User: The target is a bacterial GntR C-terminal domain-containing protein.

Target sequence: MAAMELLCHLTGINLSKLSKEEILLLEAEFFARICEELKEVFRKQHRDYFLLMKLTVEKENMMLETNFVRFIIKDILSTEEYNLQGVACYMDTHEDVVQEVIDGRNTSPSATLLRRSIDLHRSVRRELYHSIMKKISTA

Starting minibinder: PPESDEDGLDRLFRRFRSAARRIARAYARRYPGRFTPEQSYFRVFLALLSGDEERMRELLALVQ

Structure prediction before any mutation:
């Protein structure tokens, strides 16, 4: 995510100690928070809802976001803290929807699915995210 | 005091968000009357979410 790296550079946030995978996870956390910000804006000004939906399509066209959400859900399942039904319940969706993402049959996961998958991943992989924050906080 | 992972992520995101707000204010001042401050803020986040590196460079130039 080059655009986010540019903004991080402006703020003095140093990503140099992070691996590419760790940077991707941090970007996903910021995406989740940005999505929440945009949902709050839309509650006040519903005319911008179309722009958020178009943005989801643009993410698919510019990055392999389906591969990212697919990777995240597979990693959650690999912890065995949640089975498929538990993941679907957390995502407020049906098992078939989650299975379609896992199988690569869903190439257009919603912003809600992206956000909730990241939230769940953080909860089951806390040590990974702690390590990321330590690497950034070292100064 | 000890910092939880979530607190650290919140603080880091607030710095990131503050930078995005600076860019949005500069954008609104550069093009007065075309966009509200909220619309400008929304456009910065759209560039971030879309991964549009060229658009982000244009926006960053407004605050440099």

All structures and binding outcomes here are computed predictions, not measurements.

What does E38S do? Binder Glu38, in helix 2, only grazes target Gln45.

Reply: It scores far below the starting design, which remains the reference, meaning the best design so far. The variant cannot be placed reliably on the target, a loss that such a slight contact does not explain.

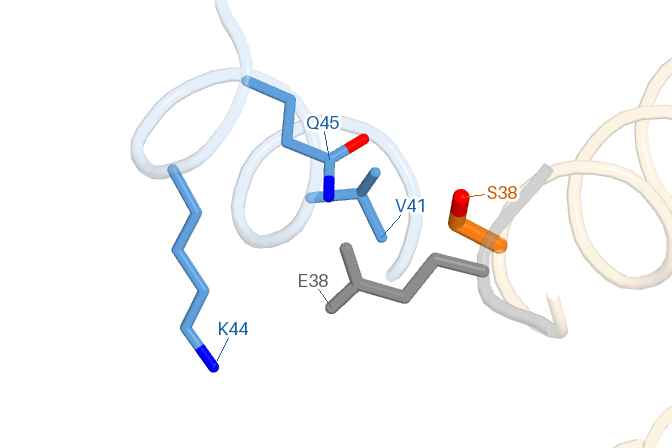
E38S overlaid on the reference pose, with the old side chain gray, the new one orange, and target Val41, Lys44 and Gln45 blue. Dashes in these pictures mark polar contacts in a single prediction; the text counts only contacts that most of the models share.

User: And L12F? Leu12, in binder helix 1, rests against target Ile13, Leu26, Phe30 and Ile136.

Reply: Predicted affinity is much lower, with no dependable binding pose. This hydrophobic pocket may be the wrong shape for a rigid ring.

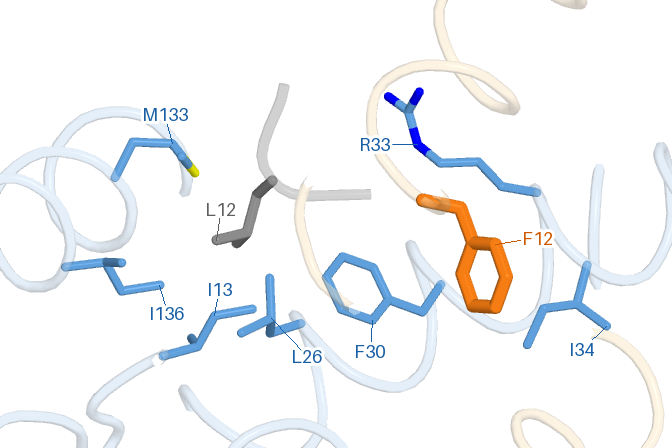
L12F overlaid near target Ile13, Leu26, Phe30 and Ile136.

User: What about F13S+F45V? Binder Phe13 in helix 1 contacts target Phe30, Arg33, Ile34 and Glu37, while Phe45 in helix 2 meets target Ile34.

Reply: The pair ranks far worse, and its placement is uncertain. Removing both rings probably leaves a gap around target Ile34, though their effects cannot be separated.

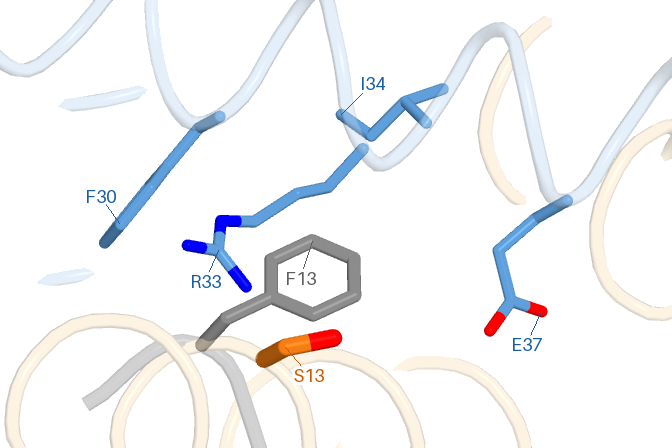
F13S overlaid near target Phe30, Arg33, Ile34 and Glu37.

User: How does G51I fare? Gly51, in a binder loop, brushes target Met1 and Ala3.

Reply: The predicted effect is strongly negative, and no clear pose emerges. The loop may need glycine's backbone freedom, or lack room for a branched side chain.

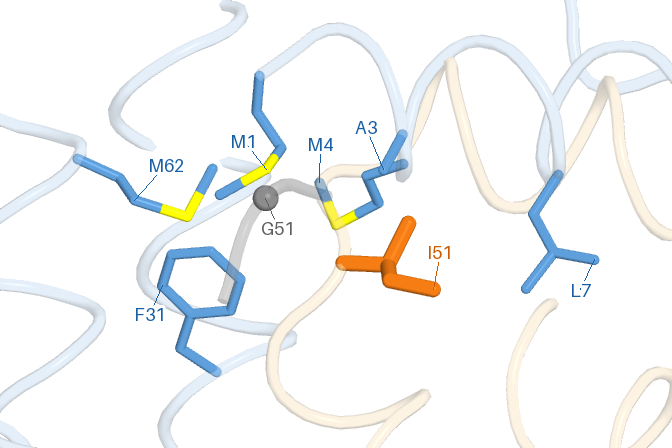
G51I overlaid near target Met1, Ala3 and Met4.

User: And F16L+M56L? Binder Phe16 in helix 1 touches target Met4, Leu7, Cys8, Phe30 and Ile34; Met56 in helix 3 touches target Ala3, Leu6 and Leu7.

Reply: This variant ranks much lower and has no reliable pose. Either replacement could loosen the packing around target Leu7.

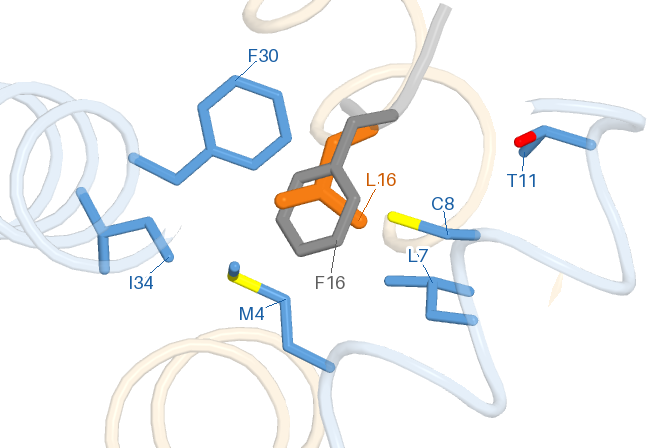
F16L overlaid near target Met4, Leu7, Cys8 and Phe30.

User: What happens with E38Q+F45Q, where the old binder residues graze target Gln45 and contact target Ile34, respectively?

Reply: It scores far below the reference, with no convincing placement. A polar amide plausibly suits target Ile34 poorly, but binder Glu38 is also sensitive to replacement, so either could be responsible.

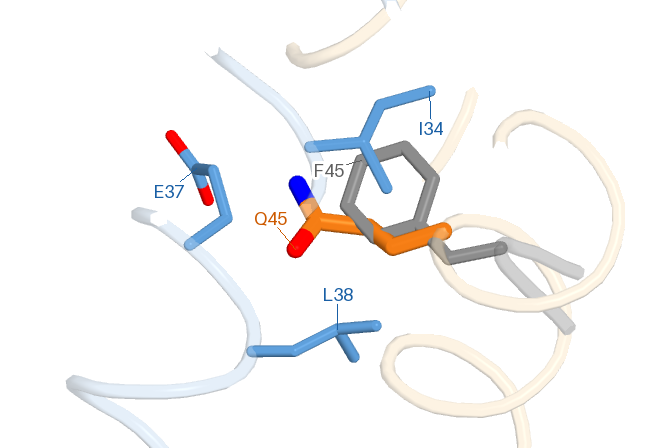
F45Q overlaid near target Ile34, Glu37 and Leu38.

User: What about L12T, changing the leucine that sits among target Ile13, Leu26, Phe30 and Ile136?

Reply: It ranks far worse, and the pose is unresolved. With both small, polar threonine and bulky phenylalanine disfavored, the pocket seems to need leucine's size and shape.

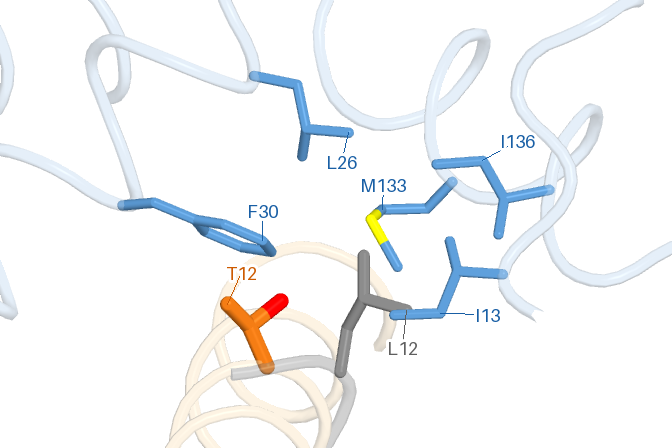
L12T overlaid near target Ile13, Leu26, Phe30 and Ile136.

User: And D10P? Asp10, in binder helix 1, forms a salt bridge with target Arg33.

Reply: Predicted affinity is far lower, without a trustworthy pose. Proline removes the charge and lacks the backbone hydrogen-bond donor that helices use; both may matter.

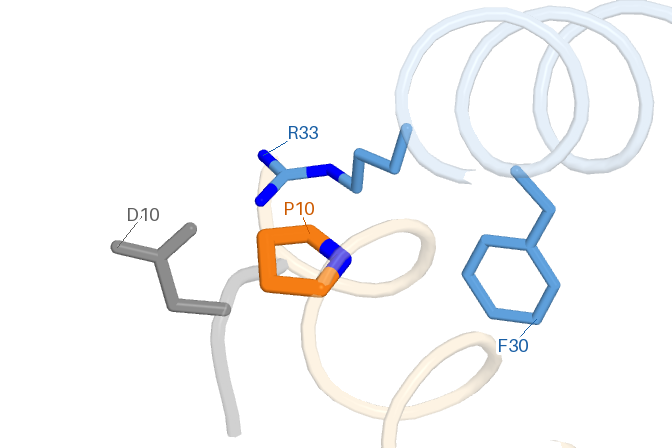
D10P overlaid near target Phe30 and Arg33.

User: How does L60I fare? Leu60, in binder helix 3, lies against target Leu6 and Leu10.

Reply: It ranks higher and becomes the reference. Ile60 keeps both partners, and binder Tyr41 gains contact with target Val41. Branching nearer the backbone may fit this hydrophobic patch better, although the local contacts do not show why.

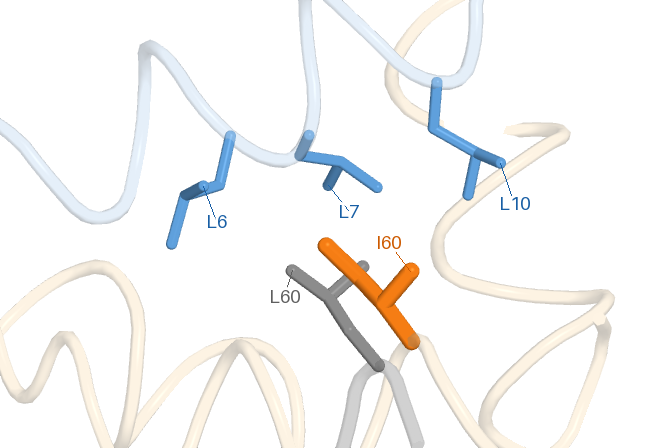
L60I beside target Leu6, Leu7 and Leu10.

User: What does F42V do? Binder Phe42, in helix 2, now touches the target's Phe42 and Leu51.

Reply: The ranking is essentially unchanged, so the reference stays. Valine contacts target Leu38 and Phe42, suggesting that a smaller hydrophobic side chain suffices.

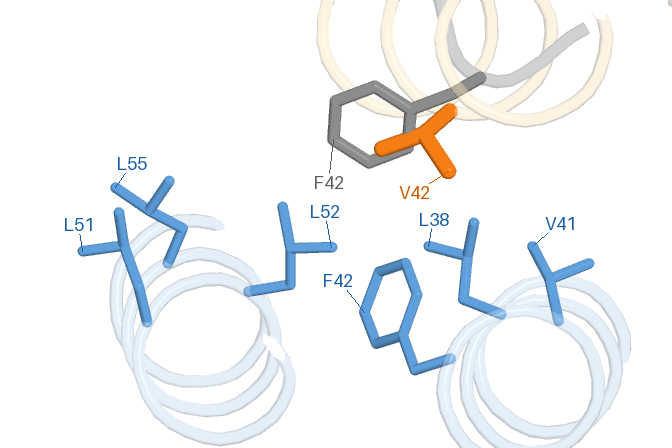
F42V beside target Leu38, Phe42 and Leu51.

User: And F16L alone? Binder Phe16 here contacts target Met4, Leu7, Cys8 and Phe30.

Reply: It scores far below the reference and cannot be placed with confidence. This replacement is thus damaging without M56L, probably because leucine cannot span the surface that the ring covers.

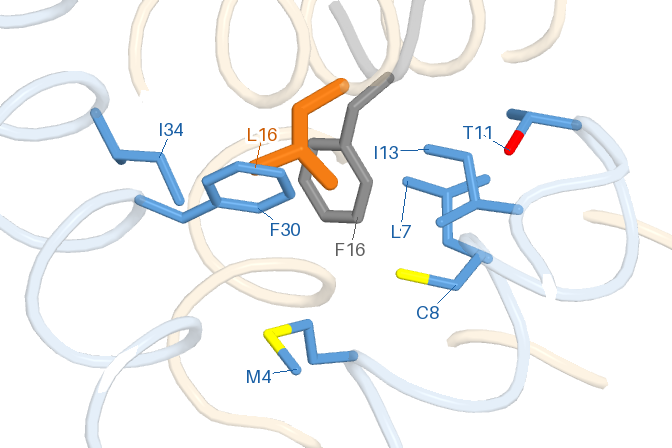
F16L overlaid near target Met4, Leu7, Cys8 and Phe30.

User: What about L9I+E38I? Binder Leu9, in helix 1, touches target Glu29 and Met133, and binder Glu38 now leans on target Val41.

Reply: The predicted effect is sharply negative, leaving the pose in doubt. Every variant lacking Glu38 has fared badly, so L9I cannot be singled out.

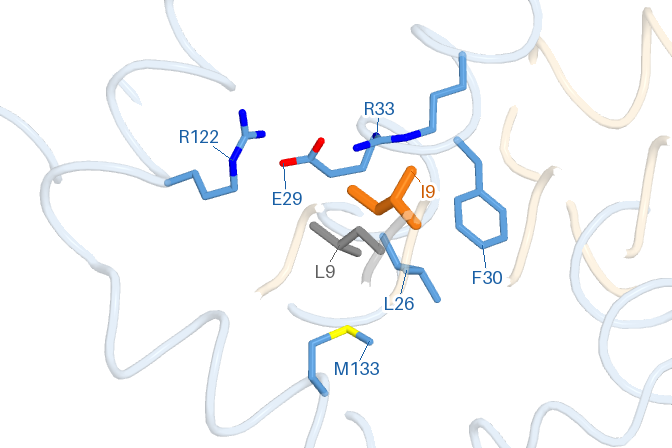
L9I overlaid near target Leu26, Glu29 and Met133.

User: And L9F+F42V? Binder Leu9 meets target Glu29 and Met133, while binder Phe42 meets target Phe42 and Leu51.

Reply: Predicted affinity is much higher, and both replacements join L60I in the reference. Phe9 keeps leucine's partners and adds target Leu26, Tyr129 and Ile132; Val42 contacts target Leu38 and Phe42. Since F42V alone is neutral, the gain likely comes from the ring filling a largely hydrophobic pocket.

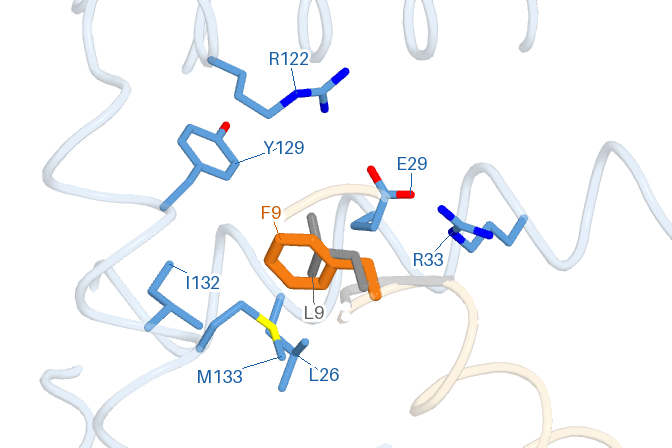
L9F beside target Leu26, Glu29, Tyr129, Ile132 and Met133.

User: What does F9W+L12K do? Binder Phe9 occupies that pocket, and binder Leu12 touches target Ile13, Phe30, Met133 and Ile136.

Reply: It ranks far lower, with no credible pose. Burying lysine's charge is probably costly, and tryptophan may be too large, but neither is tested alone.

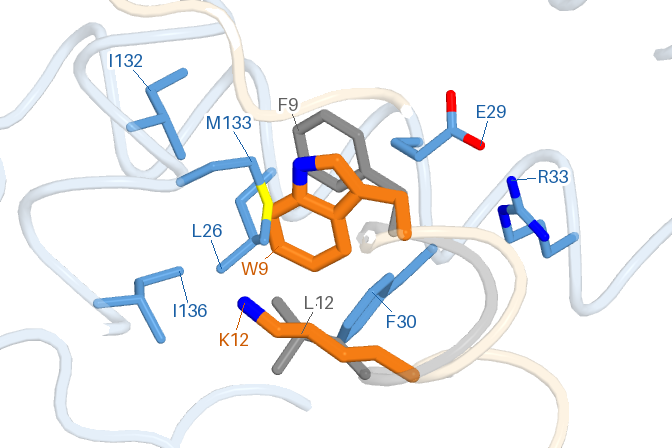
F9W+L12K overlaid near target Leu26, Phe30, Met133 and Ile136.

User: How about E6G+I60V? Binder Glu6, in helix 1, forms a salt bridge with target Arg122, and binder Ile60 contacts target Leu6 and Leu10.

Reply: The pair scores below the reference. Gly6 only skims target Arg33 and Arg122, while Val60 retains just target Leu10. The lost salt bridge, a more flexible helix or thinner packing could each contribute.

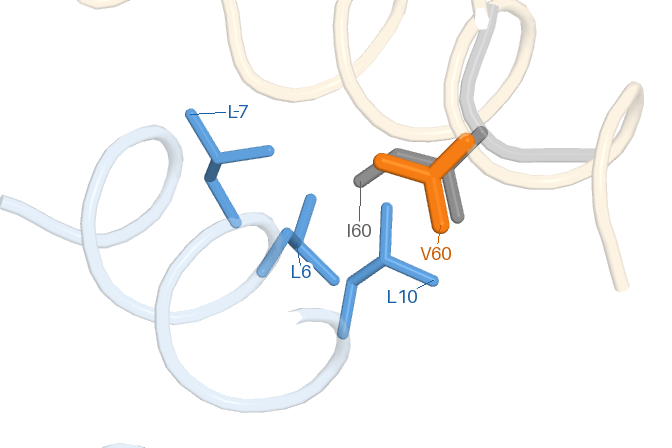
I60V beside target Leu6, Leu7 and Leu10.

User: And D5Y+S50W? Binder Asp5, in helix 1, hydrogen-bonds to target His130 and touches target Met133; Ser50, in binder helix 2, rests against target Lys59.

Reply: This variant ranks much worse. The binder shifts, neither new residue holds a steady contact, and binder Phe9 loses target Tyr129, Ile132 and Met133. One or both bulky rings may be incompatible with the previous pose.

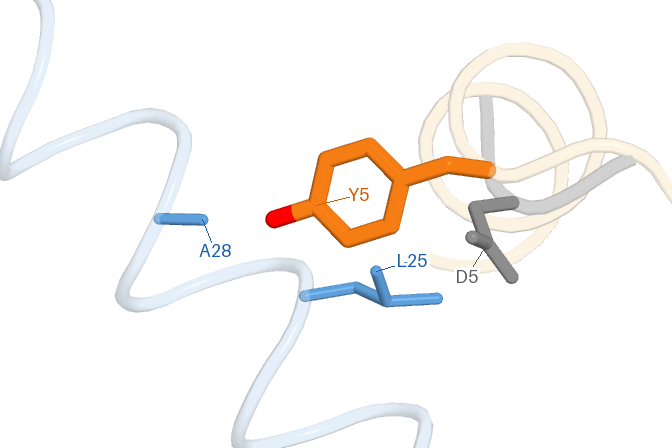
D5Y near target Leu25 and Ala28, with the reference binder overlaid on the variant's pose.

User: What about D5Q, replacing the same aspartate beside target His130 and Met133?

Reply: Predicted affinity is about the same, and the reference stands. Gln5 keeps the hydrogen bond and packing with target His130 but loses Met133, so a negative charge appears unnecessary here.

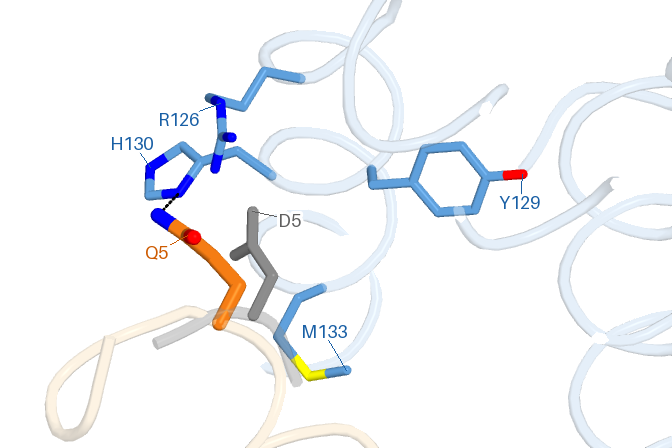
D5Q beside target Arg126, Tyr129, His130 and Met133.

User: Which design ranks highest overall?

Reply: The one carrying L9F+F42V+L60I, which scores far above the start and has a confidently predicted interface.

Its sequence: PPESDEDGFDRLFRRFRSAARRIARAYARRYPGRFTPEQSYVRVFLALLSGDEERMRELIALVQ

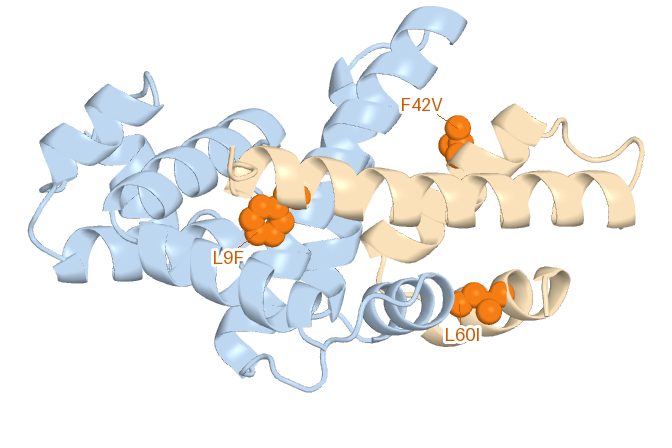
The final complex, with the target pale blue, the binder pale orange and the L9F+F42V+L60I side chains as orange spheres.

User: What does this target want from a binder?

Reply: The predictions favor a closely fitted hydrophobic core along binder helix 1: phenylalanine at 9 reaching target Tyr129 and Ile132, leucine at 12 against target Ile13 and Phe30, and phenylalanine at 16 spanning target Leu7 and Phe30. Binder Phe13 and Phe45, around target Ile34, also seem worth keeping, though that evidence comes from paired replacements. Isoleucine is preferred at binder position 60, and valine suffices at 42.

Around this core, the favored design pairs binder Glu6, Asp10 and Arg17 with target Arg122, Arg33 and Glu37, respectively, and either aspartate or glutamine at 5 can bond to target His130. The predictions argue against replacing binder Glu38, shrinking Phe16, or introducing a ring or polar group at 12, proline at 10 or bulk at Gly51.